Scientist: The target is the polymerase beta nucleotidyltransferase domain-containing protein from Bacteroides, and the binder is a nanobody. Numbering runs sequentially along each chain.
Target sequence: MNRVLWQQYGLSEINGKRIMDVFSRFSEVQEAVLFGSRAKGNYRQGSDIDIAVKGTVSKDVLSALLVAFDETVLPYFVDIVVYDHIKNIALKEHIDRVGICIYSAL
Starting nanobody: QVQLVETGGGLVQPGGSLRLSCTASGFTFSTGMMTWYRQAPGKQRELVAVISRKYGYENYTDSVRGRFTISRDNTKNMVYLQMNSLKPEDTAVYYCNVQKSRSWGQGTQVTVSS

Co-folded model of the target and the binder:
């Protein structure tokens, strides 16, 4: 997998590594897709990091992911949704349109 | 710095109900994840419930699913835990937490016994 250009999304390389390190601890996560303002390029300083995860991610795995990100020194809120559980069609279409794969287990 | 105050605990019989409240102050909570944890004597603190505002996400540990409901009032910077059908196994000190706060309140004791 090619390296993610974190600066393109307003994130430092070390913060990008912190994000990747969290996902690497969860075998249930097959892919993580950045979306929202950072993926669109209209983020502000301090914008949240919005991520959709794909794989066998139950609600309990999602809770563990959120807690794990909270325990990092990342200076941003990380908001995570499970792609296959999204009911909001507009959100799912947004992710499909602008989403950037930032992590893949394979 | 965030200050957290948990209230609403008490002694109840099995099958009873309690509503816990958490007041958070010290910075903006409008976007952060909020959680309830509990710790029984001699056990590790465990996650009970999570609410995240942005995508309408809430979740519960299996032992409380269907019995407990987390909610929040953004105008008051409060989070609640409605606890129904209480069991002796729910006996613990309950703590709320706010994303990135890195602080804990004193908690509120819930005791369920007949």
How does this starting design sit?

Colleague: CDR2 does much of the work. Binder K54 forms salt bridges with target D48, D50 and D79. Y55 lies against F35, D79, V81 and L91 and hydrogen-bonds to D50, while Y57 rests on the helix at L62 and L66 and hydrogen-bonds around K59 and S63. N59 adds polar contacts to K59, D60 and S63. From CDR3, the K100 side chain hydrogen-bonds to the backbone of F69, D70, T72 and L74. M33 and T31 in CDR1 touch L66, D70 and F77. All of this, structures and outcomes alike, is computed; none of it is measured.

Scientist: Start with CDR2, at the residue that hydrogen-bonds to K59, D60 and S63. What does N59H do?

Colleague: It is a predicted loss, so the working design stays as it is. Asparagine is small and polar, and its side chain meets the K59 backbone, D60 and S63. The model can't place H59 reliably, so its new contacts are unknown. The bulkier ring may simply fit less well there.

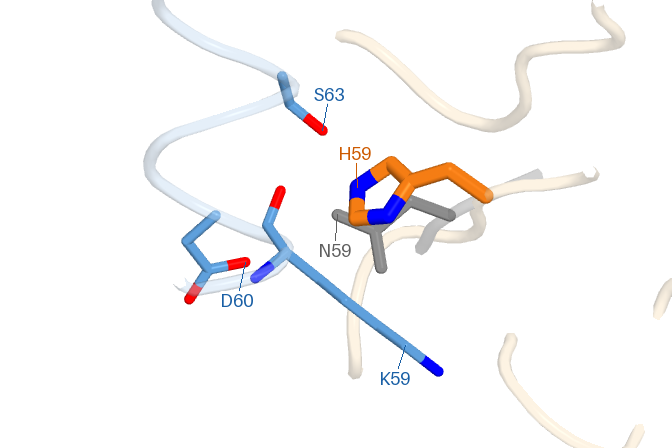
N59H in close-up, with the old side chain gray, the new one orange and target residues K59, D60 and S63 blue. Only one of the repeated predictions is pictured each time, with dashes for its possible hydrogen bonds; the text counts only contacts that most of the models share.

Scientist: The next mutant is T31D + S52R + Y55K + R102K. How does it compare?

Colleague: Its predicted affinity is far lower, and the working design is kept. T31 sits on F77, S52 only grazes D79, and the R102 side chain hydrogen-bonds to the backbone of T72. Y55 has the most to lose: lysine has no aromatic ring to set against F35, V81 and L91, which may hurt. The model gives no trustworthy placement, and four mutations together can't be ranked.

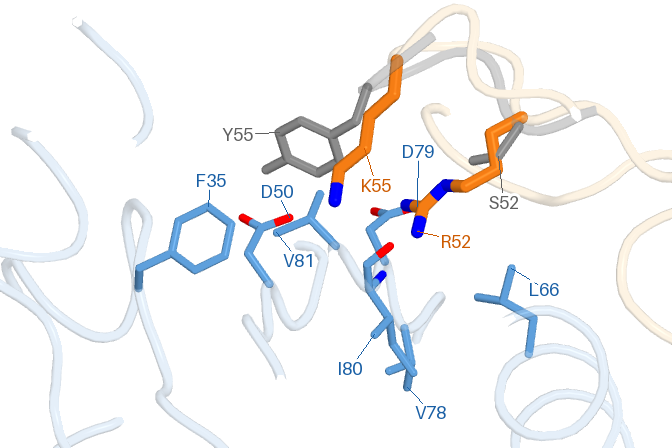
Y55K and S52R laid onto the earlier design's pose, near target residues F35, D50, L66, V78, D79, I80 and V81.

Scientist: And T31V + G32R + K54H + Y57R?

Colleague: Much weaker binding is predicted, and nothing carries forward. T31 and G32 lie near F77, K54 pairs with three aspartates, and Y57 rests on L62 and L66. Y57R puts a charge beside those leucines, a plausible cost. Without a dependable pose, though, the blame can't be divided among the four.

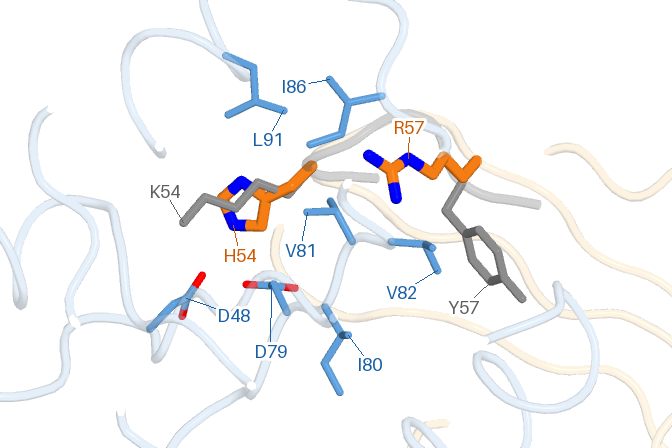
Y57R and K54H laid onto the earlier design's pose, near target residues D48, D79, I80, V81, V82, I86 and L91.

Scientist: What about V50D + S52F + Y57T + E58D, all in CDR2?

Colleague: This mutant is far inferior by the score, so the working design stands. V50, S52 and E58 make only marginal contact, with S63, D79 and K59 respectively. Y57 is the substantial one, and threonine is too small to replace its ring against L62 and L66. That is a likely contributor, not a proven one, since the new pose is unreliable.

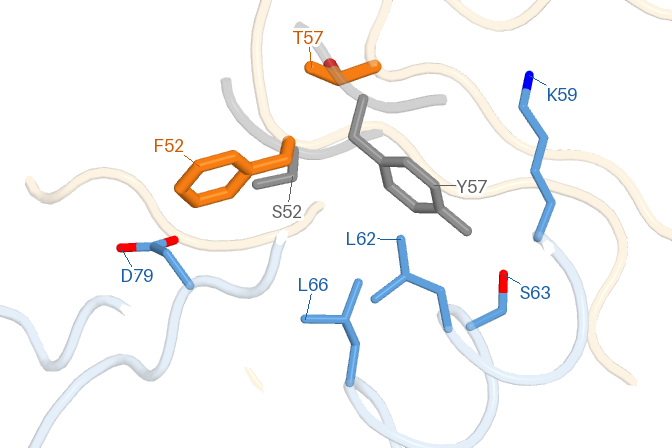
Y57T and S52F laid onto the earlier design's pose, near target residues K59, L62, S63, L66 and D79.

Scientist: Now take G32K + K54T + Y57I + N59D. Does isoleucine at 57 keep enough grease?

Colleague: Not in this company: the mutant is expected to reduce affinity severely, and it is dropped. Isoleucine is hydrophobic but lacks the ring and the hydroxyl. Charge may matter as well, because K54T removes the partner of D48, D50 and D79, while N59D sets an acid near D60. No dependable contacts are modelled for the new residues, so the effects stay tangled.

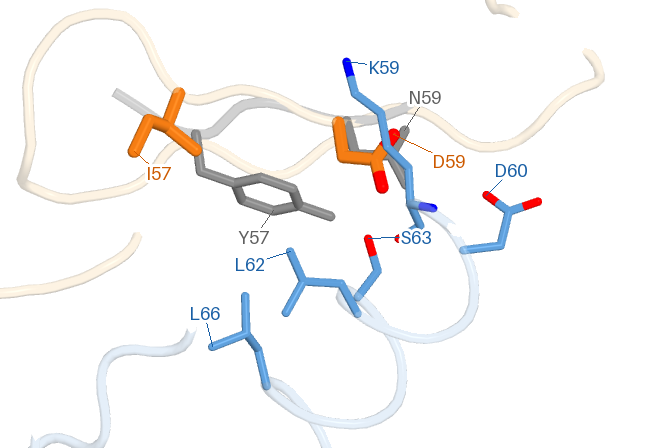
Y57I and N59D laid onto the earlier design's pose, near target residues K59, D60, L62, S63 and L66.

Scientist: Then G32A + S52G + Y55E + Y57L?

Colleague: A large predicted loss; the working design is unchanged. Both CDR2 tyrosines go at once. Y55E also places a negative charge where the target already has D50 and D79, so repulsion is a reasonable suspect. G32 and S52 had only slight contacts, with F77 and D79. Again the pose is too uncertain to separate the four.

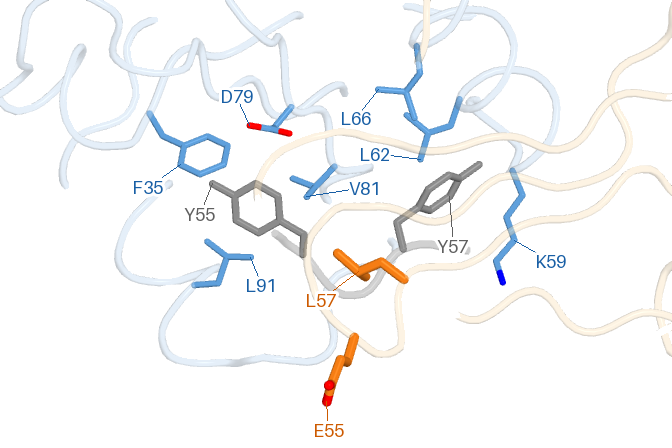
Y57L and Y55E laid onto the earlier design's pose, near target residues F35, K59, L62, L66, D79, V81 and L91.

Scientist: A single mutation in CDR1, then: M33L. M33 touches both L66 and D70.

Colleague: Predicted binding is essentially level, so M33 stays. L33 keeps the contact with L66 but gives up D70, and K100 loses its packing against F77. Swapping one hydrophobic side chain for another of similar size probably preserves what matters here.

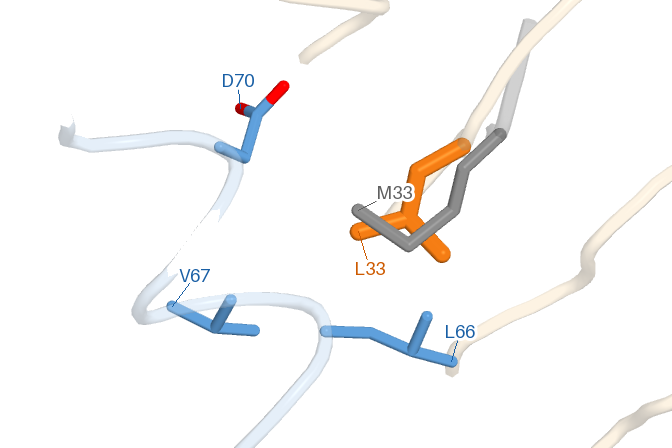
M33L in close-up, with target residues L66, V67 and D70.

Scientist: K100 sits in CDR3 beside F77 and Y76. Would an aromatic suit it, as in K100W?

Colleague: By the score it is inferior, and K100 is retained. W100 does lie against Y76 and F77, and its backbone still hydrogen-bonds to D70. What disappears is the lysine side chain's set of hydrogen bonds to T72 and to the backbone of F69, D70, T72 and L74. The indole probably can't replace them. The whole pose also shifts, costing K54 its packing on D79.

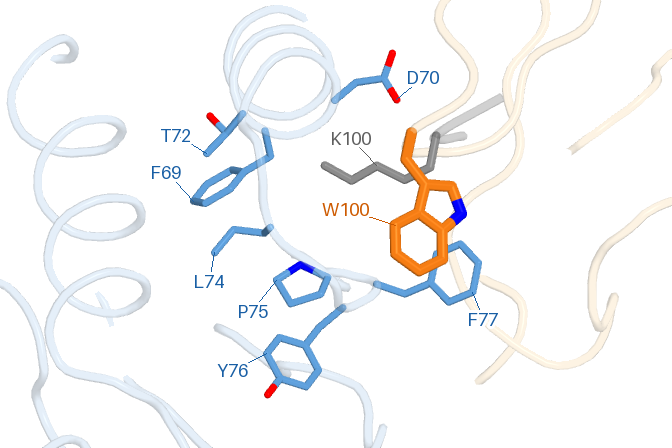
K100W in close-up, with target residues F69, D70, T72, L74, P75, Y76 and F77.

Scientist: How does G32V + K54R + Y55I + Y57E fare? At least K54R keeps the positive charge.

Colleague: Predicted affinity falls sharply all the same, and the working design holds. Y57E puts an acid against L62 and L66, a poor match in polarity. Y55I keeps some grease but loses the ring and the hydrogen bond to D50. Whether K54R does harm by itself can't be told, since no pose is trustworthy.

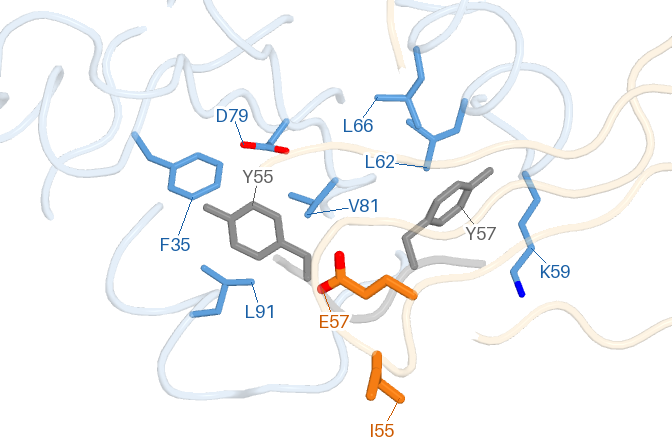
Y57E and Y55I laid onto the earlier design's pose, near target residues F35, K59, L62, L66, D79, V81 and L91.

Scientist: Back to CDR3 with K100I, which is smaller than tryptophan.

Colleague: That too is a predicted loss, and K100 remains. Only the backbone hydrogen bond to D70 survives at this position. Isoleucine has no polar group to take over the lysine's hydrogen bonds, which likely explains much of it. The pose moves as well: K54 loses its salt bridge with D48, though Y57 finds new contacts at V81 and V82.

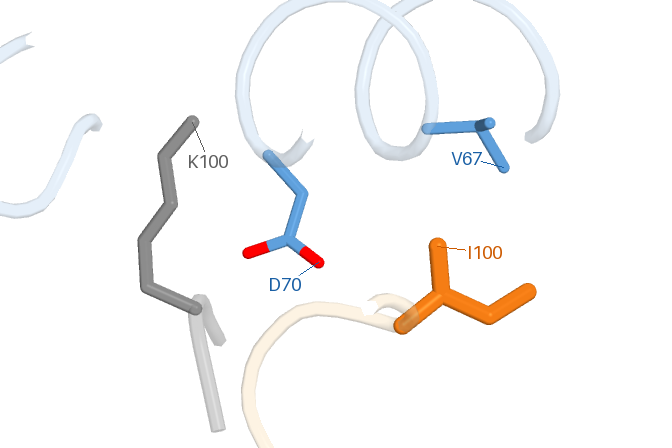
K100I, with the old binder laid onto the new pose, near target residues V67 and D70.

Scientist: Next door, Q99 packs against D70 and F77. Q99E would put an acid near D70. Is that a problem?

Colleague: Surprisingly, no: it is a large predicted gain, and E99 enters the working design. E99 keeps the packing on D70 and F77 despite the like charge nearby. Elsewhere, binder R53 now forms salt bridges with D48 and D79 and lies on F77, while K54 gives up D79. Those R53 contacts might help, but the contacts alone don't really explain so large a change.

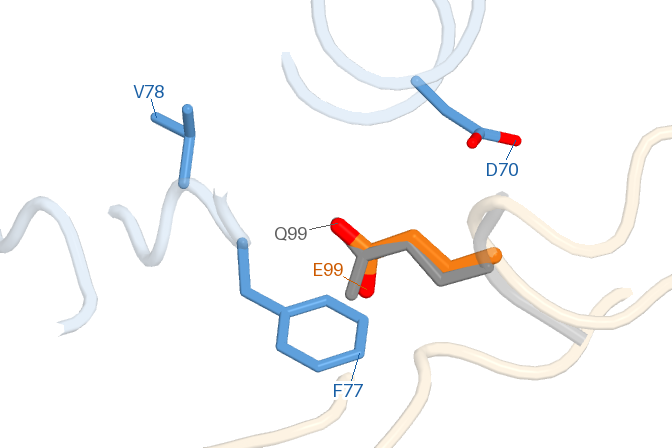
Q99E in close-up, with target residues D70, F77 and V78.

Scientist: If the acid is welcome, does E99D do as well?

Colleague: No, predicted binding is far weaker, and E99 stays. D99 has the same charge and still reaches F77, but loses its packing on D70. The shorter side chain may be the trouble. M33 and K54 actually regain contacts with D70 and D79, so the overall picture doesn't account for the size of the drop.

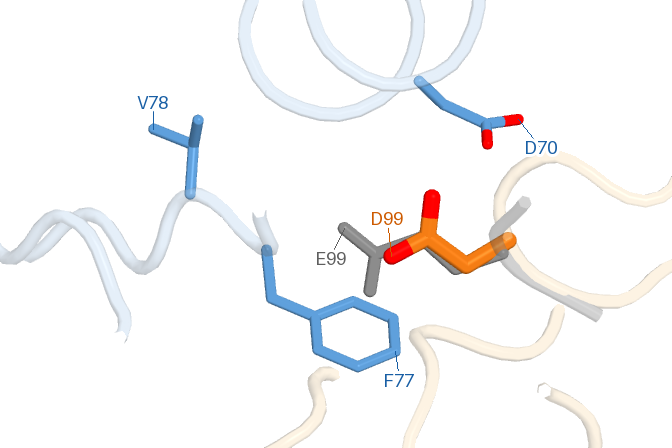
E99D in close-up, with target residues D70, F77 and V78.

Scientist: G32 only grazes F77. Does G32L fill that space usefully?

Colleague: It is expected to reduce affinity greatly, so glycine is kept. L32 does pack against F77, yet the R102 side chain loses its hydrogen bond to the D70 backbone. Perhaps the added bulk is poorly tolerated in this tight spot, although the listed contacts don't settle it.

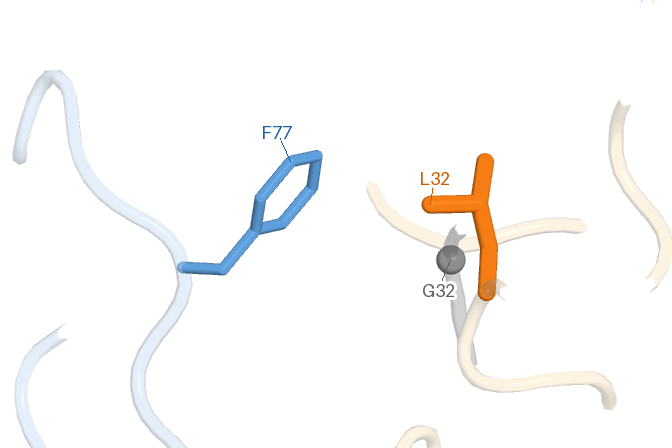
G32L in close-up, with target residue F77.

Scientist: Then T31G + R53E + Y57F + E99Q, which also puts glutamine back at 99?

Colleague: By the score it is on a par with the working design, which therefore stays. E53 loses R53's salt bridges with D48 and D79, F57 keeps its packing without the hydrogen bonds, and Q99 still touches D70 and F77. K54 recovers its salt bridge with D79. Gains and losses may be cancelling, but this mutant can't show which mutation does what.

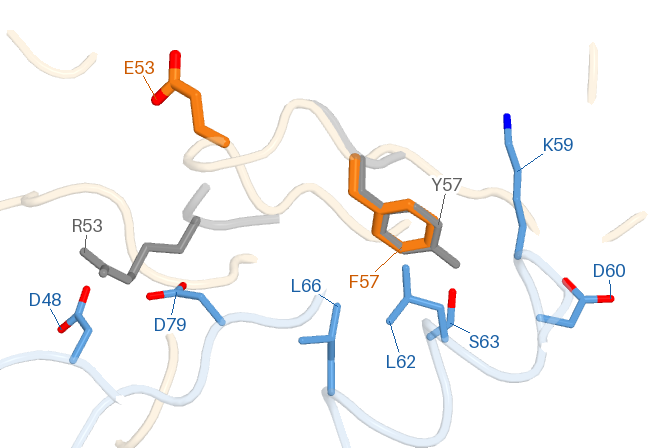
Y57F and R53E in close-up, with target residues D48, K59, D60, L62, S63, L66 and D79.

Scientist: So test one of those alone: Y57F.

Colleague: Alone, it is superior by the score, and F57 joins the working design. The ring still lies against K59, L62, S63 and L66; only the hydroxyl's hydrogen bonds to S63 and to the K59 and S63 backbone are gone. This largely greasy patch seems to value the aromatic surface more than the hydroxyl.

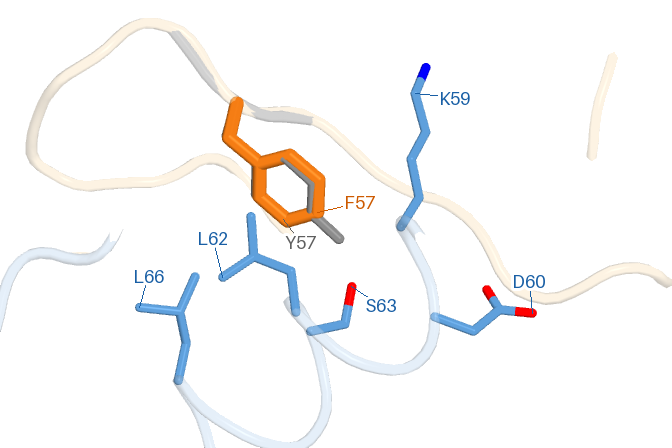
Y57F in close-up, with target residues K59, D60, L62, S63 and L66.

Scientist: K100Y offers a ring and a hydroxyl together. Is that a better compromise?

Colleague: Predicted affinity is lower, so K100 is kept again. Y100 packs on Y76 and F77, and its side chain gains one hydrogen bond, to the Y76 backbone. It gives up those the lysine makes from F69 to L74, and one new bond probably doesn't repay them.

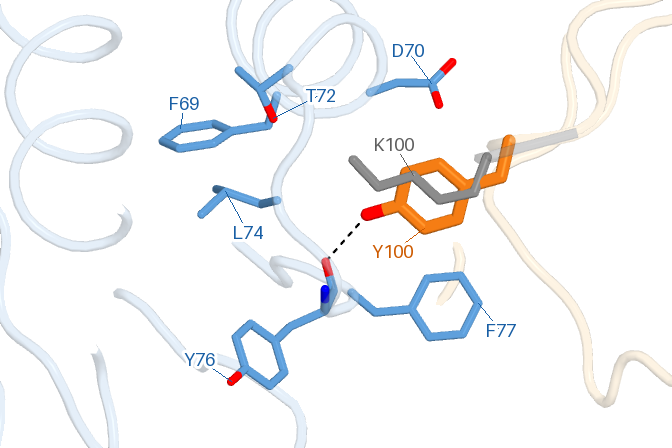
K100Y in close-up, with target residues F69, D70, T72, L74, Y76 and F77.

Scientist: S52 has little contact with the target. What does S52Q add?

Colleague: No real change is predicted, and S52 stays for now. Q52 packs on L66 and its side chain hydrogen-bonds to the I80 backbone. In exchange, R53 loses its salt bridges with D48 and D79 and its contact with F77. The longer polar side chain seems to gain about as much as it costs.

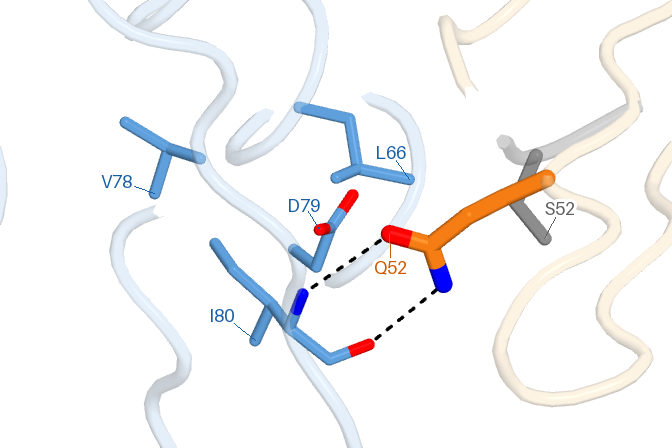
S52Q in close-up, with target residues L66, V78, D79 and I80.

Scientist: And with company: F29S + T31G + S52Q + G56D?

Colleague: This mutant is expected to enhance affinity, and all four mutations carry forward. S29 hydrogen-bonds to D48, the G31 backbone does the same, and the G32 backbone reaches D79. Q52 makes the contacts it makes alone, and D56 touches nothing steadily. Since S52Q by itself is neutral, the gain probably needs the others, perhaps through the new polar contacts to D48. Their shares aren't separable.

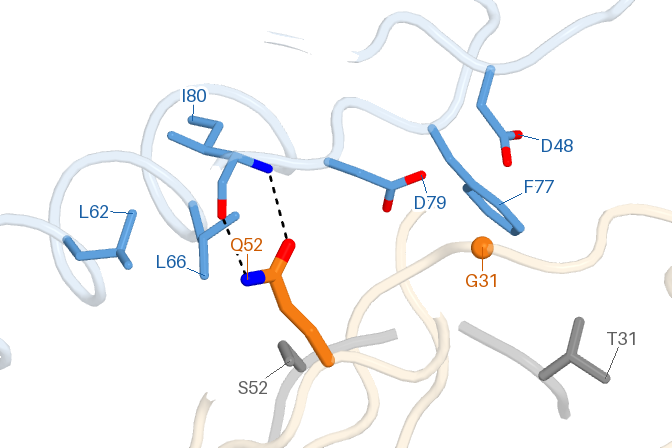
S52Q and T31G in close-up, with target residues D48, L62, L66, F77, D79 and I80.

Scientist: Does M33I improve this version?

Colleague: It scores about evenly, so M33 remains. I33 keeps L66 and V67 but leaves D70. S29 and G31 lose their hydrogen bonds to D48, while F27 now packs on F77. A similar hydrophobic side chain again appears interchangeable here.

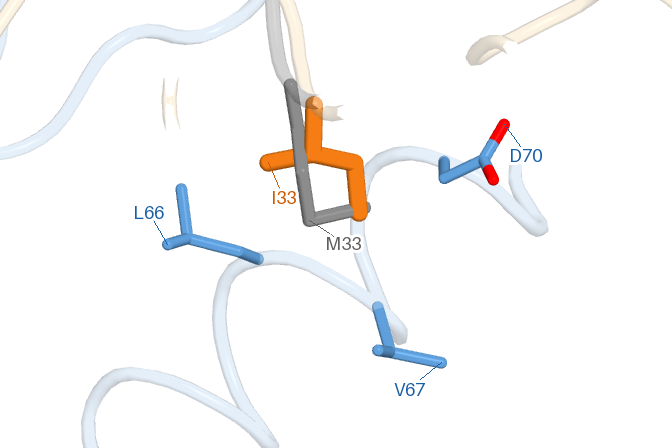
M33I in close-up, with target residues L66, V67 and D70.

Scientist: Which design is best overall, then?

Colleague: The one carrying F29S + T31G + S52Q + G56D + Y57F + Q99E. Its predicted binding is far stronger than the starting design's, and its modelled interface is confident.
Best design: QVQLVETGGGLVQPGGSLRLSCTASGFTSSGGMMTWYRQAPGKQRELVAVIQRKYDFENYTDSVRGRFTISRDNTKNMVYLQMNSLKPEDTAVYYCNVEKSRSWGQGTQVTVSS

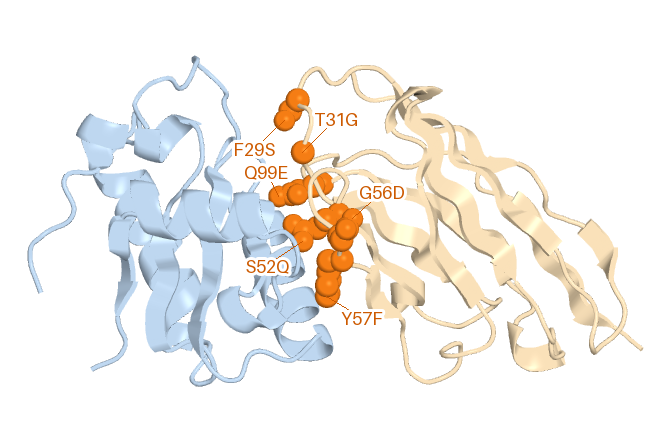
The whole final complex, target pale blue and binder pale orange, with side chains that differ from the start as orange spheres.

Scientist: What does this target want from a binder?

Colleague: The predictions favor a flat aromatic at 57 against L62 and L66, with phenylalanine ahead of tyrosine. Arginine, threonine, isoleucine, leucine and glutamate there appear only in poor mutants, always alongside other mutations. They favor lysine at 100 most clearly: tryptophan, isoleucine and tyrosine each lose when tested alone, so a long, positively charged side chain suits the exposed backbone from F69 to L74.

At 99, glutamate beats glutamine and aspartate in single swaps, though a mixed mutant with glutamine holds level and the reason is unclear. Glycine at 32 is worth keeping, since leucine alone is costly. Asparagine at 59 is preferred to histidine. Position 33 needs a medium-sized hydrophobic, and methionine, leucine and isoleucine all serve.

K54 and Y55 look important, facing the aspartates D48, D50 and D79 and the greasy patch of F35, V81 and L91. Their replacements were only ever tried in groups, so that remains a well-founded suspicion. Around D48, small polar contacts from 29 and 31 may help, but that evidence also comes from a group. Above all, avoid trading a side chain that makes several polar contacts for one that merely adds grease.